The target is the DUF5655 domain-containing protein from Bullifex porci.

Target sequence: MNNEQAFFQYREWAEDIYNDLKKKLISSFPVVNIRVQKTQITFSNTRVFGCVSFLKVVKKSETRSPYIVLTLGLPYALSSLRVKAMTEPYPGRWTVHIPIFDSKEIAKELLSWIKEAYLFAESK

Starting minibinder sequence: EITIDELIDIFAFIIEMYPDEDEKTVKKIKRQFMSYVSRTYTFTDEEFDELREAFVKYVKEWLRRRRR

In silico complex, binder last:
Amino acid sequence: MNNEQAFFQYREWAEDIYNDLKKKLISSFPVVNIRVQKTQITFSNTRVFGCVSFLKVVKKSETRSPYIVLTLGLPYALSSLRVKAMTEPYPGRWTVHIPIFDSKEIAKELLSWIKEAYLFAESK
Amino acid sequence: EITIDELIDIFAFIIEMYPDEDEKTVKKIKRQFMSYVSRTYTFTDEEFDELREAFVKYVKEWLRRRRR
Repeated sequence: MNNEQAFFQYREWAEDIYNDLKKKLISSFPVVNIRVQKTQITFSNTRVFGCVSFLKVVKKSETRSPYIVLTLGLPYALSSLRVKAMTEPYPGRWTVHIPIFDSKEIAKELLSWIKEAYLFAESK
Repeated sequence: EITIDELIDIFAFIIEMYPDEDEKTVKKIKRQFMSYVSRTYTFTDEEFDELREAFVKYVKEWLRRRRR
């Protein structure tokens, strides 16, 4: 069992969503380094551009299904109802947290936001 | 509703968005993030001390890794 599989132990539903995300990242971008940490799996090129976690960003009363969270590192805020938590802990460094309930949500719009984070991380 | 481990990993994410920052800037980010945490979440004094120590440890480890 590799580190990624261990991260999702007993959460096969989440691993399915993650594997689809990973496939789309690798097919869309030339450099995607993956590192498994205690509470998140990070993606980087020269720099970290995103991560997946089980961060609680949706109130229990508002969710009927489990989800994973995609976090993106951006130089600006995103205006979307899909963003459930967003902070600027240091000027120009936004963390944008987007819950993913189903692989179908990993589509054109989400991939375009990931591309923005990817290009931001790639630039100087 | 957030754990200390999750806050440490978020801090690491923020630092690694610009991994070539100098030590002074990284320590400034740590102070600003601790300030953000104190305004946003309720922790006991013991929990805040644990978090602060974890961030200091992370910065020391990060500096050690940069030598490559």

All structures and binding outcomes described here were computed, and none was measured.

## Step 1: Positions 5, 13 and 29

The starting binder received glutamate in place of Asp5, serine in place of Phe13 and valine in place of Ile29. Asp5 had formed a salt bridge with target Lys38, and Ile29 had touched target Tyr90. Phe13, in the first helix, had rested on the target's strands, across Val48 to Cys51, Thr71 to Gly73, and Thr95.

One would expect this variant to bind far more weakly than the start, which remained the running best. It could not be placed reliably on the target. Losing the broadly packed ring was the likeliest cause, though no change was isolated.

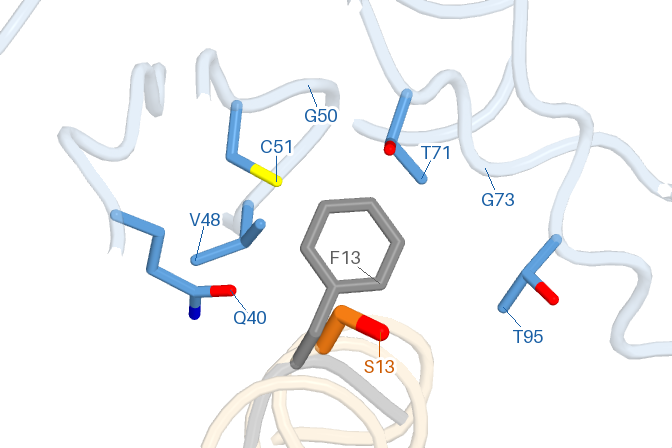
Serine in place of Phe13, overlaid on the earlier pose near target Val48, Cys51 and Thr71, with the old side chain gray, the new one orange and target residues blue. In every panel, a dashed line is a polar contact in that particular model; the text goes by what most predictions agree on, which may be fewer bonds.

## Step 2: Positions 1, 13 and 16

This step put glutamine in place of Glu1, tyrosine in place of the strand-facing Phe13 and glutamine in place of Glu16. Glu1 had grazed target Lys56, while Glu16 had paired with target Arg35 and made a backbone hydrogen bond with target Val48.

Per the model, these changes probably impaired recognition severely, and they were dropped. No dependable complex emerged. The surface under Phe13 may have had no room for a hydroxyl, although losing charge could also have mattered.

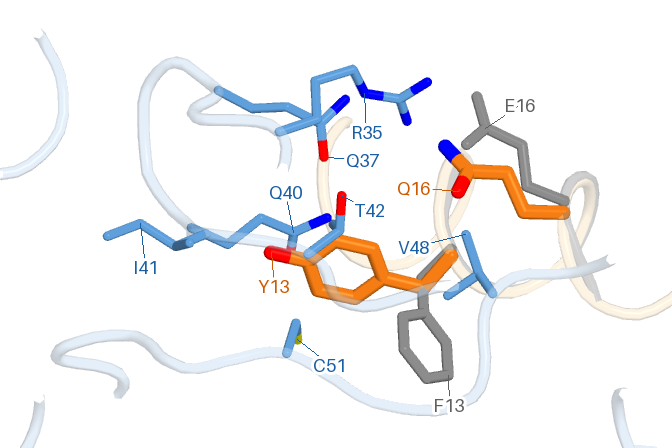
Tyrosine in place of Phe13 and glutamine in place of Glu16, overlaid on the earlier pose near target Arg35, Val48 and Cys51.

## Step 3: Positions 12, 16 and 17

The first helix took tryptophan in place of Ala12, aspartate in place of Glu16 and glutamine in place of Met17. On the target, Ala12 had brushed Gln37, Glu16 had held Arg35 and Val48, and Met17 had lain against Gly73 and Arg93.

The variant was flagged as probably looser than the running best and set aside. Trp12 made only glancing contacts, and Asp16 kept glutamate's partners. Gln17 shifted to target Val48, while binder Phe13 and Tyr18 lost target Gly73 and Phe120, respectively. Poorer nonpolar packing was a plausible explanation.

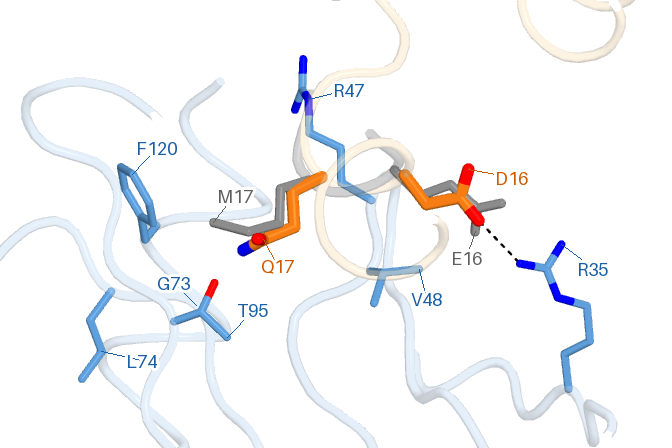
Glutamine in place of Met17 and aspartate in place of Glu16, with target Arg35, Val48 and Gly73.

## Step 4: Positions 12, 14 and 18

The changes were threonine in place of Ala12, lysine in place of Ile14 and glutamate in place of Tyr18. Ala12 had sat beside target Gln37. Ile14 had packed against target Pro89 and Thr95, and the loop residue Tyr18 against target Arg93 and Phe120.

Against the running best, predicted binding was judged far worse, and the variant was discarded. With no trustworthy pose, the cause was uncertain, but putting charges at two packing positions probably carried a cost in shedding water.

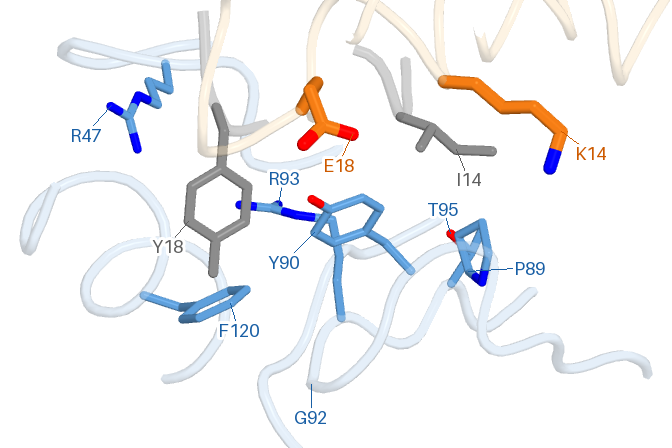
Glutamate in place of Tyr18 and lysine in place of Ile14, with target Pro89, Arg93, Thr95 and Phe120.

## Step 5: Position 32

The only change was arginine in place of Gln32, a second-helix residue that had just reached target Pro89 and Tyr90.

One would expect this variant to bind more tightly, and it became the running best. Arg32 hydrogen-bonded to the backbone of target Glu88 and Pro89 and leaned on Pro89. Its long reach and multiple hydrogen-bond donors probably suited this loop's carbonyls. The gain came even though binder Glu16 lost its salt bridge with target Arg35.

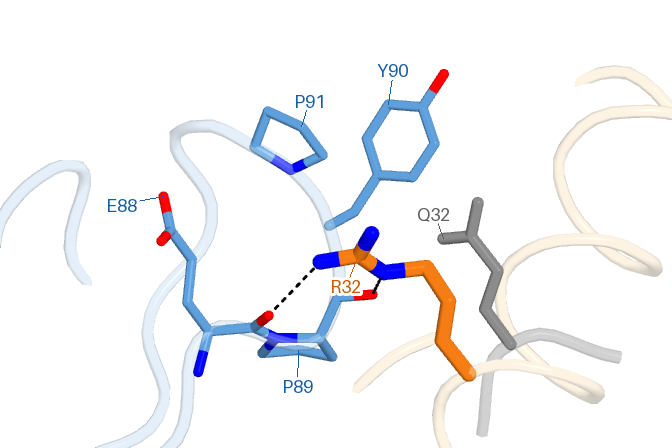
Arginine in place of Gln32, with target Glu88, Pro89 and Tyr90.

## Step 6: Positions 6, 9 and 36

This variant carried glutamine in place of Glu6, glutamate in place of Asp9 and phenylalanine in place of Tyr36. On the target, Glu6 had touched Thr39, Asp9 had hydrogen-bonded with Thr39 and Gln40, and Tyr36 had rested on Thr87.

Per the model, the combination probably impaired recognition, so it was not kept. Gln6 and Phe36 retained the old contacts, and Glu9 spread along target Gln37 to Gln40. Binder Glu16 regained target Arg35 but lost its backbone bond to target Val48, and binder Met17 left target Arg93. These mixed shifts did not single out a cause.

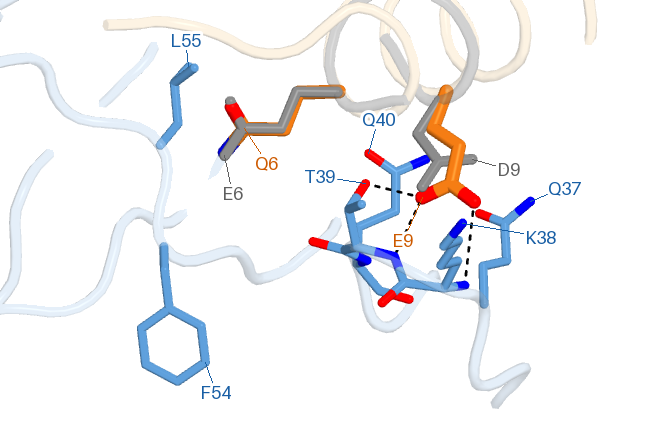
Glutamate in place of Asp9 and glutamine in place of Glu6, with target Lys38, Thr39 and Gln40.

## Step 7: Position 36

Phenylalanine in place of Tyr36 was then tried alone, removing the hydroxyl from the second-helix ring beside target Thr87.

The prediction flagged it as probably looser than the running best, and tyrosine stayed. The ring still met target Thr87, although binder Met17 again lost target Arg93. This change may have contributed to the previous result, but the contacts did not explain why the hydroxyl mattered.

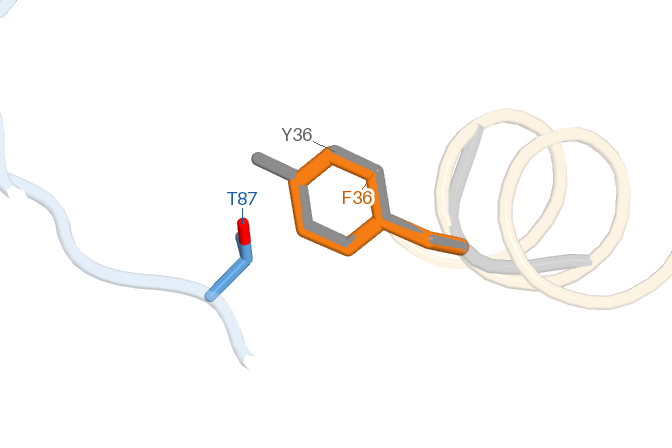
Phenylalanine in place of Tyr36, with target Thr87.

## Step 8: Positions 1, 9 and 32

The binder took arginine in place of Glu1, phenylalanine in place of Asp9 and lysine in place of Arg32. Glu1 had skimmed target Lys56, Asp9 had bonded to target Thr39 and Gln40, and Arg32 to target Glu88 and Pro89.

Its computed binding was judged far worse than that of the running best, which stood. No credible bound arrangement was found. A phenyl ring cannot supply aspartate's side-chain hydrogen bonds and lysine has fewer donors than arginine, so both polar anchors may have suffered.

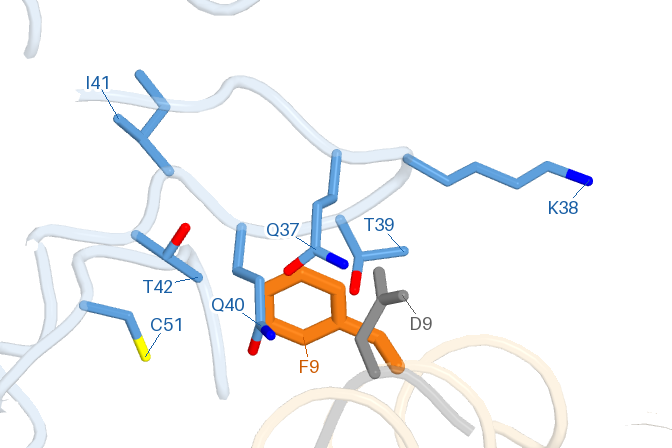
Phenylalanine in place of Asp9, overlaid on the earlier pose near target Lys38, Thr39 and Gln40.

## Step 9: Positions 10, 18 and 36

This step combined glutamine in place of Ile10, methionine in place of Tyr18 and phenylalanine in place of Tyr36. On the target, Ile10 had touched Leu55, Tyr18 had met Arg93, Phe120 and Lys124, and Tyr36 had covered Thr87.

One would expect the variant to bind about as tightly as the running best, which was retained. Gln10 grazed target Gln40 and Leu55, Met18 settled against target Tyr90 and Arg93, and Phe36 kept its contact. Binder Glu16 regained target Arg35. Something here apparently offset the cost of Phe36, perhaps methionine's new packing.

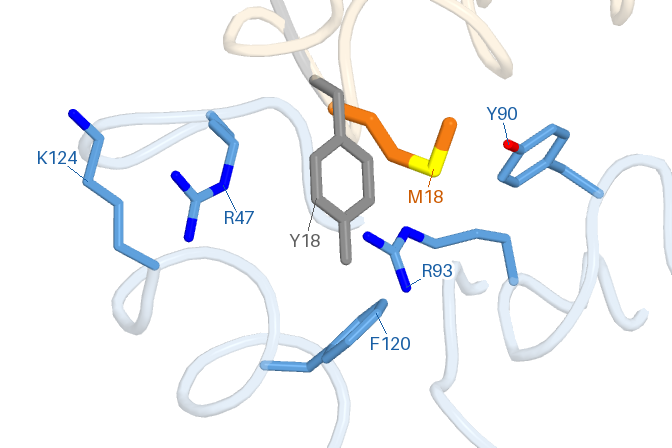
Methionine in place of Tyr18, with target Tyr90, Arg93 and Phe120.

## Step 10: Positions 12, 13 and 32

Next came leucine in place of Ala12, histidine in place of Phe13 and valine in place of Arg32. The old residues had, respectively, brushed target Gln37, covered the target's strands and bonded to target Glu88 and Pro89.

Per the model, recognition was probably greatly impaired, and the changes were abandoned. The pose was too uncertain to read. Histidine is smaller and more polar than phenylalanine, and valine cannot reproduce arginine's hydrogen bonds, so either could have been responsible.

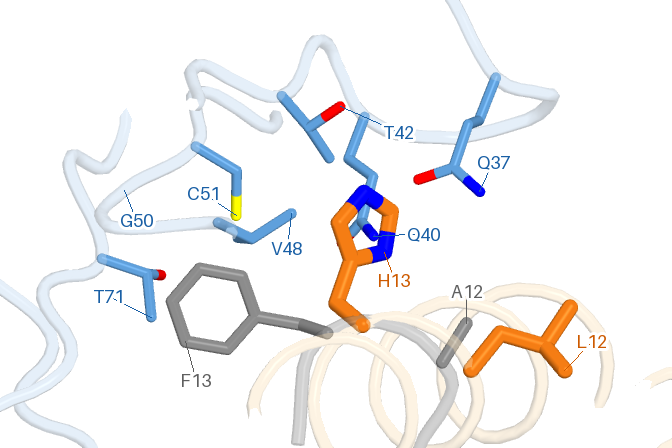
Histidine in place of Phe13 and leucine in place of Ala12, overlaid on the earlier pose near target Gln37, Val48 and Cys51.

## Step 11: Positions 6, 21 and 32

The changes were leucine in place of Glu6, asparagine in place of Glu21 and lysine in place of Arg32. Glu6 had touched target Thr39, the loop residue Glu21 had formed a salt bridge with target Arg93, and Arg32 had held the backbone of target Glu88 and Pro89.

The model flagged this variant as probably much looser, and the running best stayed. Leu6 added contact with target Leu55, but Asn21 made only a hydrogen bond to target Arg93, and Lys32 merely packed against target Pro89. Binder Glu16 traded its backbone bond with target Val48 for the salt bridge with target Arg35. The polar losses probably outweighed the added packing.

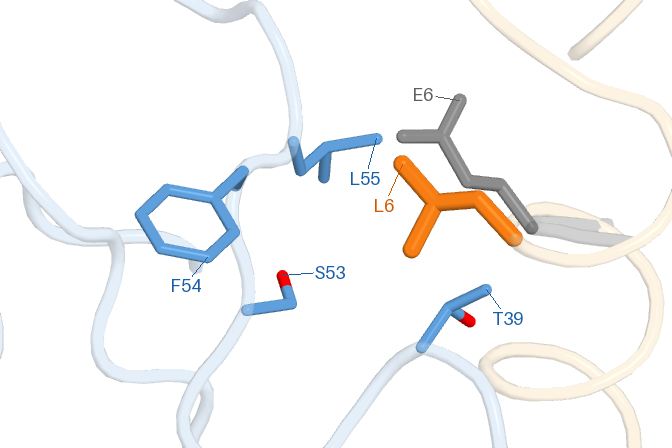
Leucine in place of Glu6, with target Thr39 and Leu55.

## Step 12: Position 6

Glutamine in place of Glu6 was tested alone, removing a first-helix charge next to target Thr39.

Its predicted binding was judged equivalent to that of the running best, and glutamate remained. Gln6 made the same contact, suggesting that this charge contributed little.

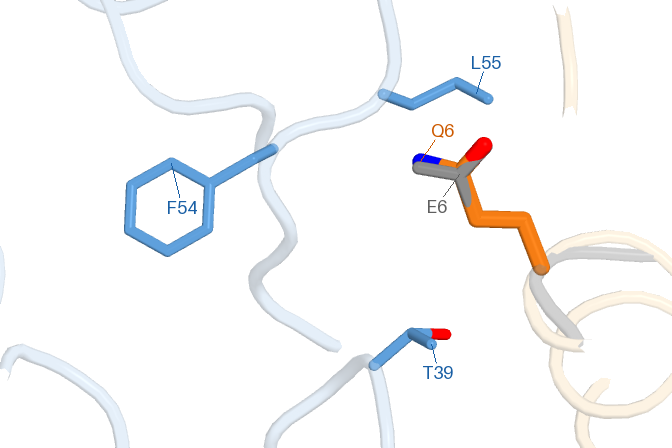
Glutamine in place of Glu6, with target Thr39, Phe54 and Leu55.

## Step 13: Position 10

This step isolated glutamine in place of Ile10, which had rested against target Leu55.

One would expect binding about as tight as that of the running best, which kept isoleucine. Gln10 still lay against that leucine, probably through its methylene groups. Binder Met17 lost target Arg93 without evident cost, making that loss an unlikely sole explanation for steps 6 and 7.

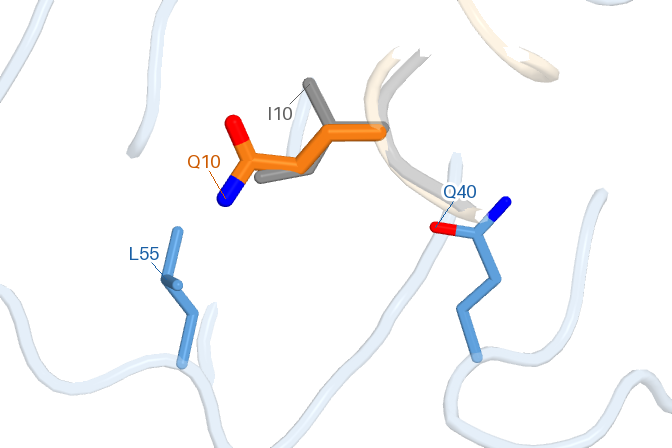
Glutamine in place of Ile10, with target Gln40 and Leu55.

## Step 14: Position 32

The binder received asparagine in place of Arg32, whose side chain had bonded to the backbone of target Glu88 and Pro89.

Per the model, this probably impaired recognition, so arginine was kept. Asn32 bonded to target Pro89 but missed Glu88. Binder Ile14 gained packing against target Thr95, while binder Glu16 lost its backbone bond with target Val48. Like the original glutamine, asparagine seemed too short to engage the loop fully.

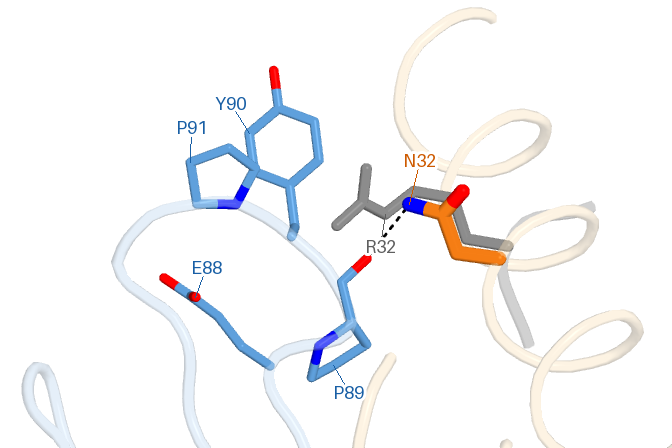
Asparagine in place of Arg32, with target Glu88, Pro89 and Tyr90.

## Step 15: Positions 9, 12 and 18

This variant had glutamate in place of Asp9, glutamate in place of Ala12 and phenylalanine in place of Tyr18. On the target, Asp9 had bonded with Thr39 and Gln40, Ala12 had scarcely reached Gln37, and Tyr18 had touched Arg93, Phe120 and Lys124.

Its computed binding was judged better, and it became the running best. Glu9 packed along target Gln37 to Gln40, keeping the earlier hydrogen bonds and adding others to the backbone of Lys38 and Gln40. Glu12 hydrogen-bonded to target Gln37, and Phe18 kept target Arg93 and Phe120. The longer acidic side chains probably fitted the target's polar loop better. No single change could be credited, however, and Glu9 had also appeared in the unsuccessful step 6.

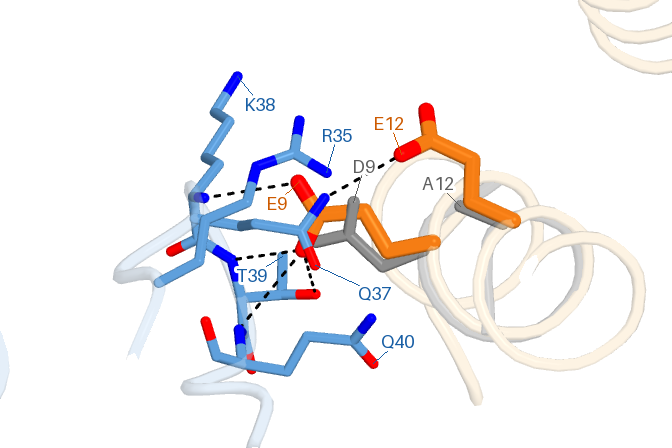
Glutamate in place of both Asp9 and Ala12, with target Gln37, Lys38, Thr39 and Gln40.

## Step 16: Position 10

Glutamine in place of Ile10, the neighbor of target Leu55, was tried on the new running best.

The prediction flagged it as probably indistinguishable, and it was not adopted. Gln10 only brushed target Gln40 and Leu55, again suggesting that close packing here was dispensable.

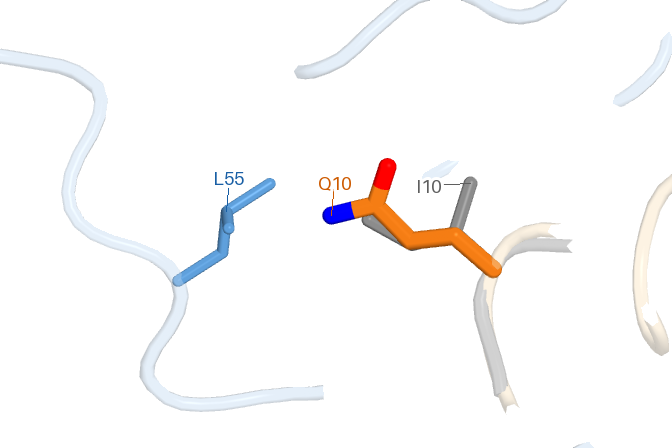
Glutamine in place of Ile10, with target Leu55.

## The resulting design and what the target favors

The best design overall came from step 15 and carried Glu9, Glu12, Phe18 and Arg32. It was predicted to bind far better than the start, with a confidently modelled interface.

Final sequence: EITIDELIEIFEFIIEMFPDEDEKTVKKIKRRFMSYVSRTYTFTDEEFDELREAFVKYVKEWLRRRRR

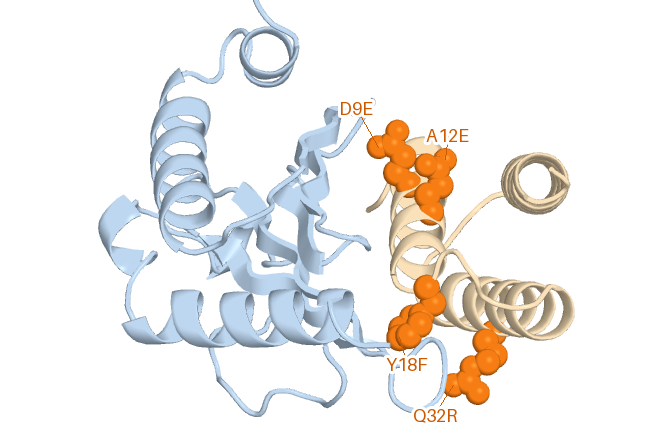
The whole final complex, with the target pale blue, the binder pale orange and side chains that differ from the start as orange spheres.

The predictions favored a nonpolar center, with binder Phe13 on the target's strands and Ile14, Met17 and Phe18 packing nearby. Every variant with serine, tyrosine or histidine at position 13 fared far worse, as did the one with charges at 14 and 18, although all carried other changes.

Around that center, they favored long polar side chains reaching the target's loops. The clearest case was binder Arg32 against the backbone of target Glu88 and Pro89, where glutamine and asparagine did worse and lysine appeared only in much poorer variants. Binder Glu9 and Glu12, facing target Gln37 to Gln40, were favored as a set with Phe18.

The predictions also supported keeping binder Tyr36 on target Thr87 and, less directly, keeping binder Glu21 paired with target Arg93 and avoiding a nonpolar ring at position 9. Binder positions 6 and 10 were more forgiving, each accepting glutamine with little change in predicted binding.